Student: The target is a STAS domain-containing protein from Streptomyces, possibly just one domain of it: MVEIRGTIDLSTVPEIQVHTDAATAPHRAEVIVDLRPVQFLDCSALGLLCRARRRAVERDGRLALVCVRPWHLRILEATGLKELFRPLATVEEALKRKH

The starting design is a 94-residue minibinder: MSLEELAKELREIALRKYPDEDGVRLELPSGKTFTFFKVDPELMIFSLEDENGNRYLLAIRKDGKVKGLNVNRPEEISDEEVIEILRELIEALR

Predicted starting complex, target first:
Amino acid sequence: MVEIRGTIDLSTVPEIQVHTDAATAPHRAEVIVDLRPVQFLDCSALGLLCRARRRAVERDGRLALVCVRPWHLRILEATGLKELFRPLATVEEALKRKH
Amino acid sequence: MSLEELAKELREIALRKYPDEDGVRLELPSGKTFTFFKVDPELMIFSLEDENGNRYLLAIRKDGKVKGLNVNRPEEISDEEVIEILRELIEALR
């Protein structure tokens, strides 16, 4: 599980990407990204999420996104990413996700 | 010159100029910051941060459909504002 706090922006993305790359490196990795502690979500954060999801899917894994703030959900919807990520309200839901 | 045609032009220039990059960050002569990234073959997301800190996102699909958003006050921006941003980004990449 990858938990991100504070701000995701150009200055913090390289450090965060090290962790998300590591979490998505294993075959069939099951990664949960929890955005609930994140205050601001911008283009660099969206790019980080898309990279992590692509890496997981390429290795027969998956990425689950926990995202509840109306502001963040609005950004995901407006960019067309809500259908891709299908954000969940809790980590517990992400752990129970059926396939 | 339609909104869809400008959006397709921006995608094409970005893909041609940066074919091997998943994401790109550029600082424009105006002091603005331009970024974009490739979500998948269908969707690219472009961003502009102006000198006052306003951050705009354009989600541009392969067919030229575009949605623009000001993420600071999360609200959709007008087609006129989208056109202005598209023209600026196209010029910056030429």

How does it sit?

Tutor: It lays a beta sheet against a largely helical, hydrophobic patch. Binder F37 covers target C43, L46, G47 and C50, while binder V39, I45, S47, L57, A59 and L69 extend the contact from C43 and C50 across to I75, A78, T79 and L81. At the edges, binder R25 meets target L10, binder P74 meets target W71 and R74, and binder D22 and R55 form salt bridges with target R54 and D42, respectively. All structures and binding changes here are computed predictions, not measurements.

Student: Call the best design so far the reference. Does a candidate with binder substitutions R25Y, F37N and P74Y gain or lose affinity against it?

Tutor: It is predicted to lose affinity. Binder N37 hydrogen-bonds to the target's C43 backbone but gives up the ring's reach to L46, G47 and C50. The tyrosines keep target L10 and W71, though contact with R74 and the bridge to D42 disappear. Losing the ring plausibly hurts, but its effect is not isolated.

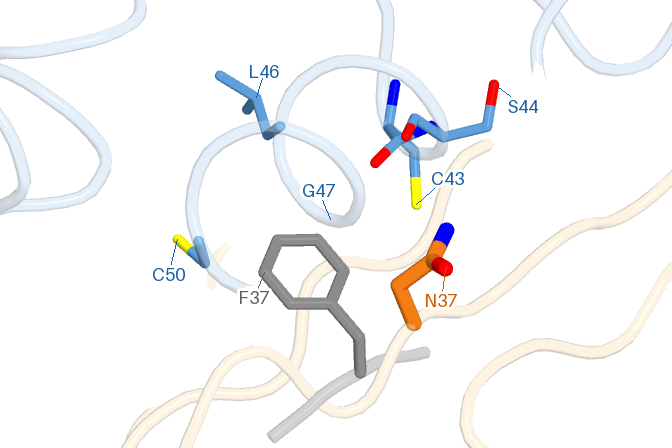
F37N beside target C43, L46, G47 and C50, with the old side chain gray, the new one orange and target residues blue. Here and below, any dashes link polar atoms that lie close in one sampled model; the text goes by what most predictions agree on, which may be fewer bonds.

Student: What does R61N do to affinity?

Tutor: It lowers predicted affinity, and the binder has no reliable placement. Binder R61 only grazes target G80, so its contacts don't explain the loss.

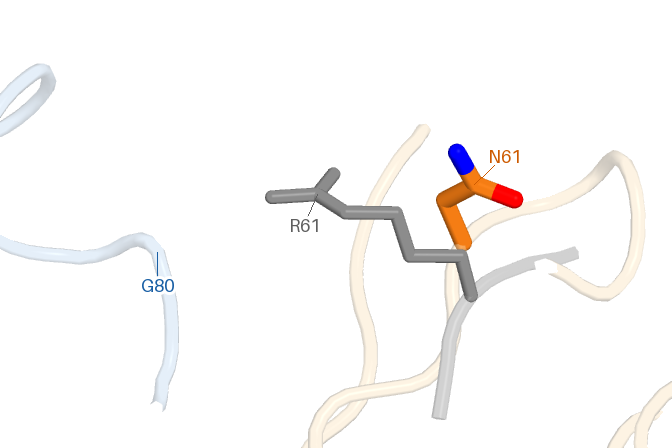
R61N near target G80.

Student: Would you expect V71A to destabilise the complex?

Tutor: No, predicted stability stays about the same. Binder V71, in a loop, just brushes target W71 and I75. Alanine makes a backbone hydrogen bond to that tryptophan, and binder P74 picks up target I75. Valine's extra bulk seems dispensable here, but the starting design remains the reference.

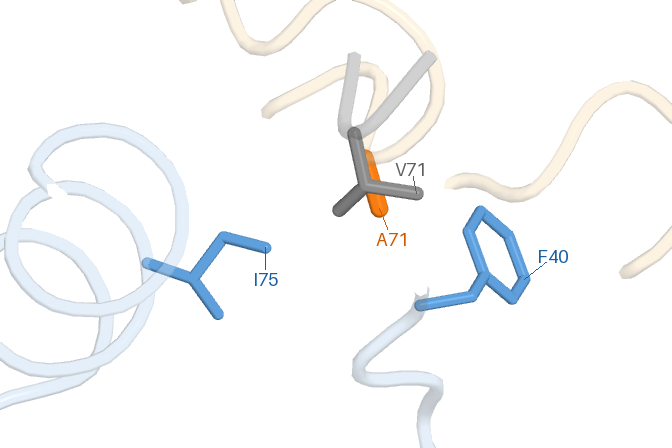
V71A near target F40 and I75.

Student: Is P74G an improvement or a regression?

Tutor: A predicted regression. The binder's proline rests against target W71 and R74, whereas the glycine candidate finds no dependable pose. Glycine removes a nonpolar ring and frees the backbone, and either could loosen this loop's hold.

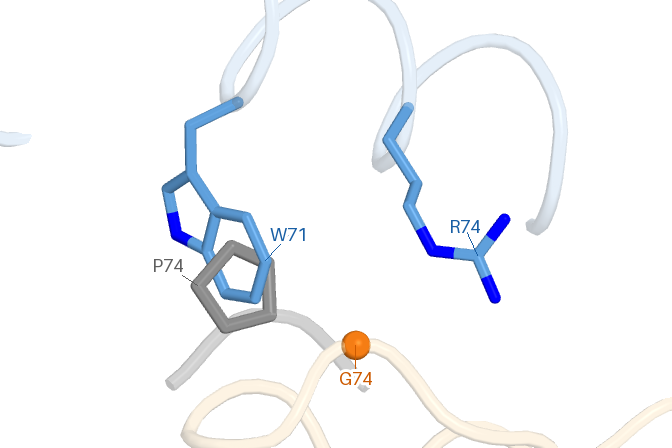
P74G beside target W71 and R74.

Student: True or false: L43E strengthens binding.

Tutor: False; predicted binding gets weaker, and the pose becomes uncertain. Binder L43 lightly touches target T79 and L81. A carboxylate may be poorly suited to the edge of that nonpolar surface.

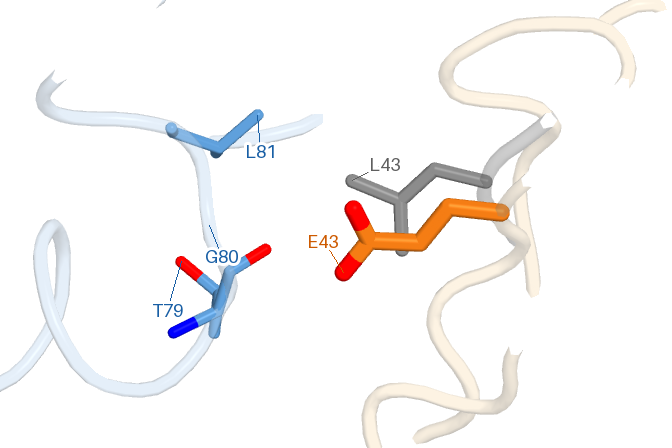
L43E near target T79, G80 and L81.

Student: Is complex formation favoured or disfavoured by K67E?

Tutor: Strongly disfavoured in the prediction, with no settled pose. Binder K67 hardly reaches target A78. The substitution reverses a charge, but so faint a contact doesn't account for so large a loss.

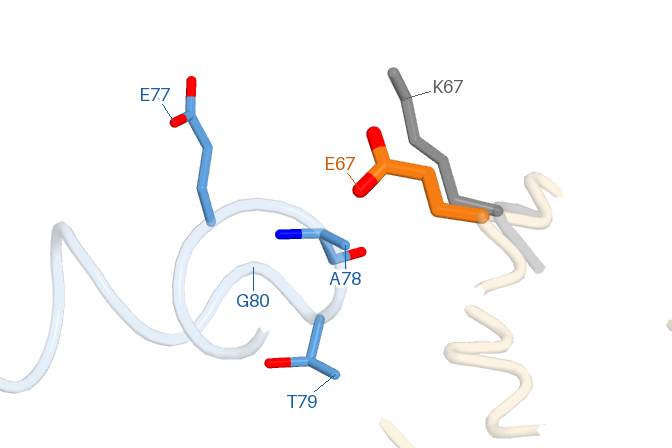
K67E near target E77, A78, T79 and G80.

Student: Does the candidate with R25E, V39D and E75L gain or lose affinity?

Tutor: It loses a great deal of predicted affinity and cannot be placed reliably. In the reference, binder R25 leans on target L10, binder V39 nestles against target C50 and L81, and binder E75 has no lasting contact. Burying aspartate in place of valine would cost it its water, making V39D a suspect, though the others may contribute.

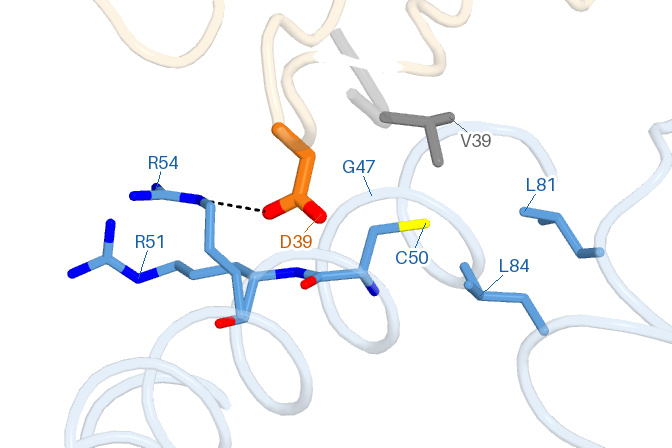
V39D among target G47, C50, R54, L81 and L84.

Student: Tell me what R55E does to affinity.

Tutor: It raises predicted affinity, and this candidate becomes the reference. The binder's salt bridge to target D42 is gone, and E55 even puts a like charge near it. However, the glutamate lies against target C43 and hydrogen-bonds to its backbone, while binder D22 presses closer to target R54. Backbone NH groups at the start of a helix are good partners for a carboxylate, which may outweigh the repulsion.

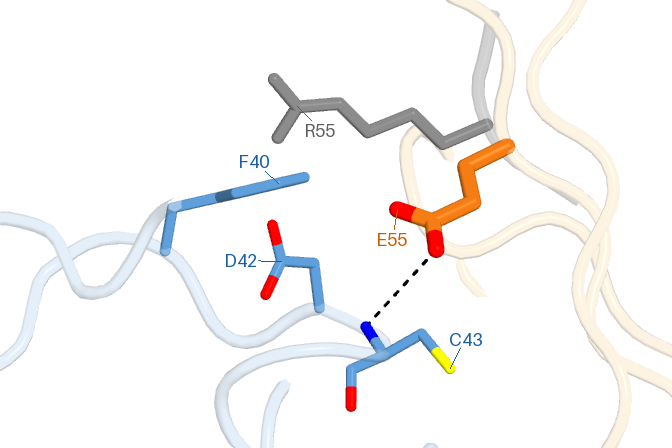
R55E beside target F40, D42 and C43.

Student: Would you expect S47R, E55D and V71P together to destabilise the complex?

Tutor: Yes, severely, by the prediction, and no clear pose emerges. Binder S47 sits against target C43, where arginine may not fit, and aspartate may be too short for E55's hydrogen bond. In this reference, binder V71 touches target F40 and makes a backbone hydrogen bond to target W71, which proline could disturb. Any of these might be responsible.

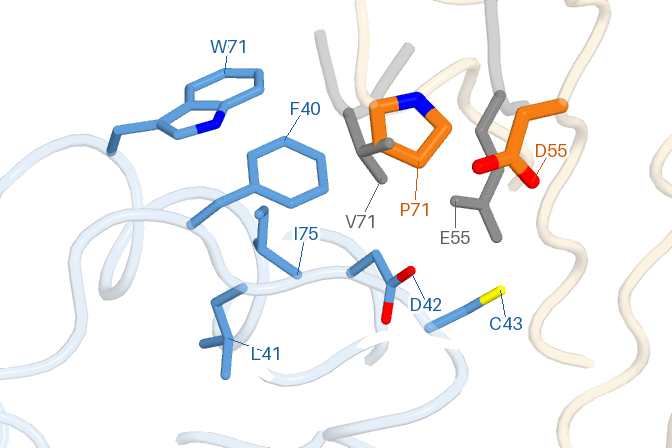
V71P and E55D near target F40, D42, C43 and W71.

Student: Is L57Q an improvement or a regression?

Tutor: A large predicted regression, leaving the binder's position unresolved. Binder L57 lies against target C43. Glutamine is similar in size but carries a polar amide, so this spot probably needs a hydrophobic side chain.

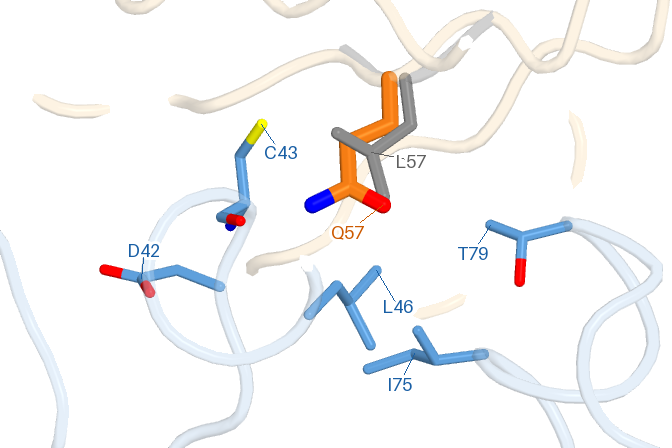
L57Q among target C43, L46, I75 and T79.

Student: True or false: combining I45V, E55M and V71D strengthens binding.

Tutor: False; predicted binding gets much weaker, with no trustworthy pose. Valine shortens the binder side chain that meets target T79 and L81, methionine lacks the carboxylate that bonds to target C43, and aspartate brings charge near target F40. Their effects can't be separated.

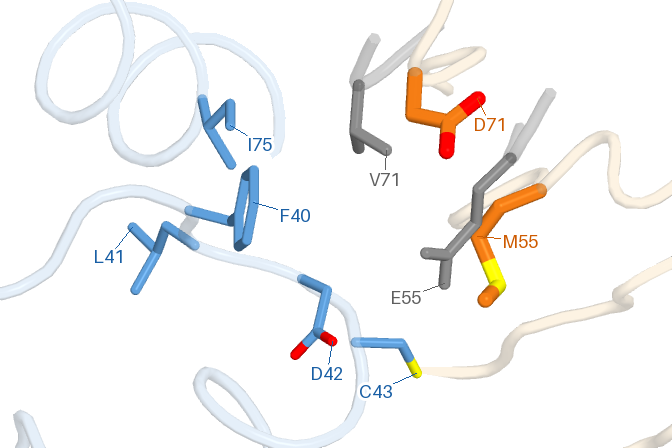
V71D and E55M near target F40, D42, C43 and I75.

Student: Do F37A, E55W and E76W favour or disfavour complex formation?

Tutor: They are predicted to disfavour it strongly, and the arrangement is uncertain. The binder gives up the ring covering target C43, L46, G47 and C50, the glutamate bonded to C43, and E76's salt bridge with target R74. With so much removed at once, no single loss can be blamed.

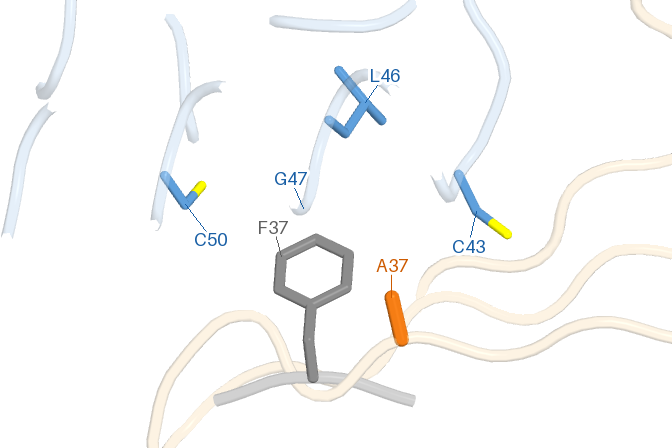
F37A facing target C43, L46, G47 and C50.

Student: Does the candidate with D40M, L69T and P74V gain or lose affinity?

Tutor: It loses predicted affinity by a wide margin. Binder M40 makes firmer contact with target L84, and binder D22 gains a bridge to target R51. But binder T69 keeps target A78 without I75, binder V74 keeps target R74 without W71, and binder V71 loses its backbone bond to that tryptophan. The thinner hold on this target helix may outweigh the additions.

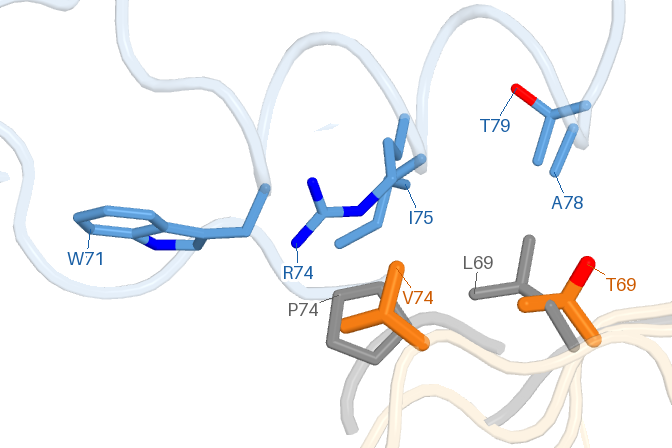
P74V and L69T along target W71, R74, I75 and A78.

Student: What does V71F do to affinity?

Tutor: It lowers predicted affinity. The ring meets target D42 and I75, replacing valine's contact with F40 and backbone bond to W71. Binder L57 gains target T79, but binder T35 loses its contact with target C43, and binder E55 its hydrogen bond there. Since alanine was tolerated earlier, the ring's bulk may be pushing the interface out of register.

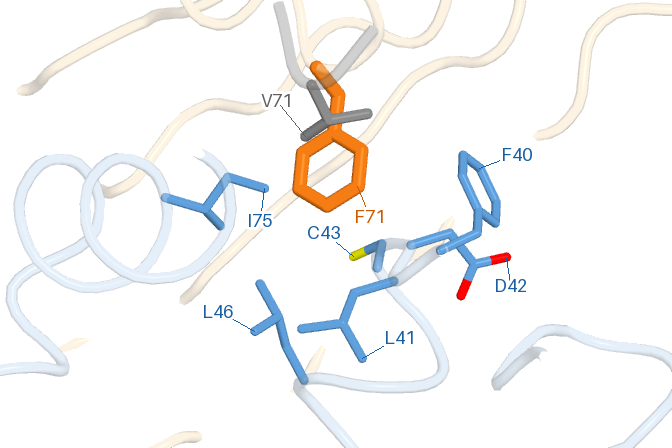
V71F among target F40, D42, C43 and I75.

Student: Would you expect G23F, K67E and L89M together to destabilise the complex?

Tutor: No, the complex is predicted to be stabilised, and this becomes the reference. Binder G23 has no lasting contact, whereas F23 lies over target S44 and G47, small residues that leave room for a ring. Binder L69 also gains target W71. Binder E67 still only skims target A78, and M89 makes no steady contact. The new ring is the likeliest cause, though it is never tried alone. K67E by itself fared very poorly in the starting design, so its effect apparently depends on context.

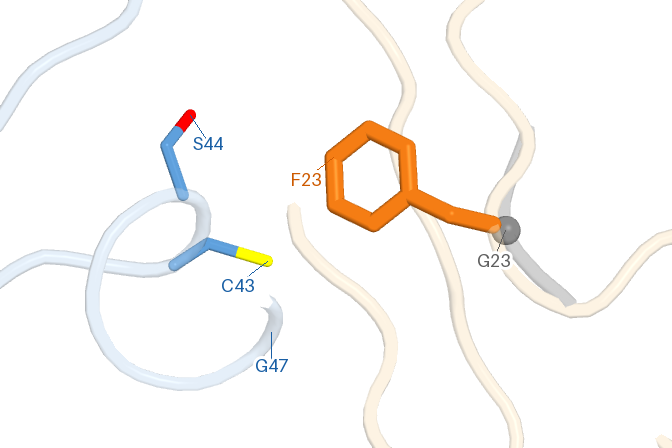
G23F beside target C43, S44 and G47.

Student: Is the candidate with D22T, F23I and E67R an improvement or a regression?

Tutor: A large predicted regression. Binder T22 trades the salt bridge with target R54 for a hydrogen bond to R51. Binder I23 touches target G47 and L48 but leaves S44, and binder L69 loses target W71. Binder R67 and P74 gain contact with target A78 and R74, respectively, evidently without compensating. The charge pair and flat ring may both matter.

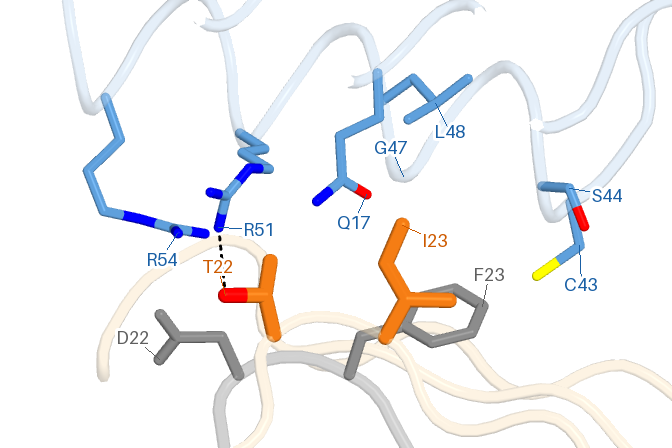
F23I and D22T near target S44, G47, L48, R51 and R54.

Student: True or false: D22E strengthens binding.

Tutor: False; predicted binding is essentially unchanged, so the reference stays. The longer side chain keeps the bridge to target R54, rests against it and also reaches target R51. Extra salt bridges may add little at an edge where water competes for the charges.

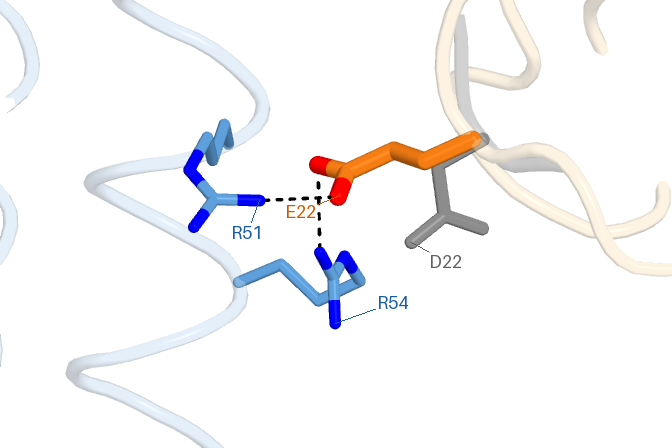
D22E beside target R51 and R54.

Student: Is complex formation favoured or disfavoured by L43N, L69I and P74G?

Tutor: Strongly disfavoured, according to the prediction. Binder N43 brushes only target T79, dropping G80 and L81. Binder I69 keeps target I75 and A78 but swaps W71 for R74. Binder G74 also leaves target W71, making a backbone hydrogen bond to R74 instead. Uncovering the tryptophan may be costly, consistent with P74G alone, though the blame could be shared.

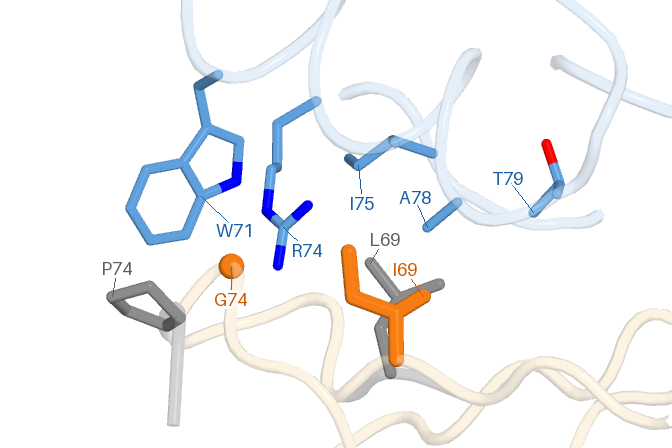
L69I and P74G along target W71, R74, I75 and A78.

Student: Which design is best overall?

Tutor: The one carrying G23F, R55E, K67E and L89M. It has a confidently modelled interface and is predicted to bind far better than the start: MSLEELAKELREIALRKYPDEDFVRLELPSGKTFTFFKVDPELMIFSLEDENGNEYLLAIRKDGKVEGLNVNRPEEISDEEVIEILREMIEALR

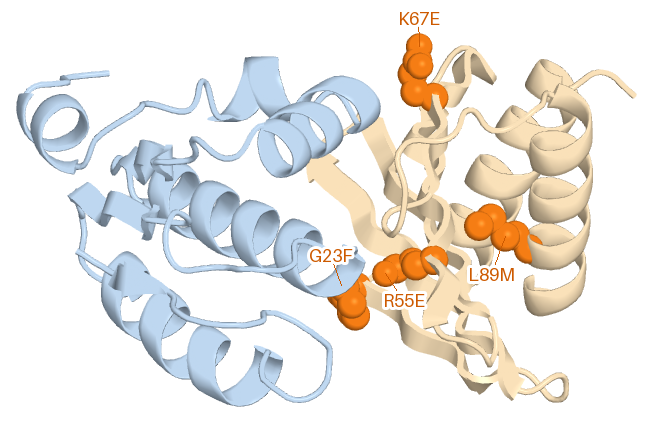
The whole final complex, with the target pale blue, the binder pale orange and side chains that differ from the start as orange spheres.

Student: So what does this target want from a binder?

Tutor: The predictions favour a nonpolar sheet face over its helices: binder F37 across target C43 to C50, L57 against C43, and V39, I45 and A59 along the surface formed by C50, T79 and L81. They also favour binder L69 and P74 covering target W71, and probably an aromatic ring at binder position 23 over target S44 and G47. Among these, only L57 and P74 are supported by single substitutions.

For polar contacts, they favour glutamate at binder position 55, bonding to the target's C43 backbone, and accept either acid at position 22, facing target R54. They argue against polar or charged replacements at binder positions 43 and 57, and more tentatively at 37 and 39, as well as glycine at 74, a bulky ring at 71 and asparagine in place of R61.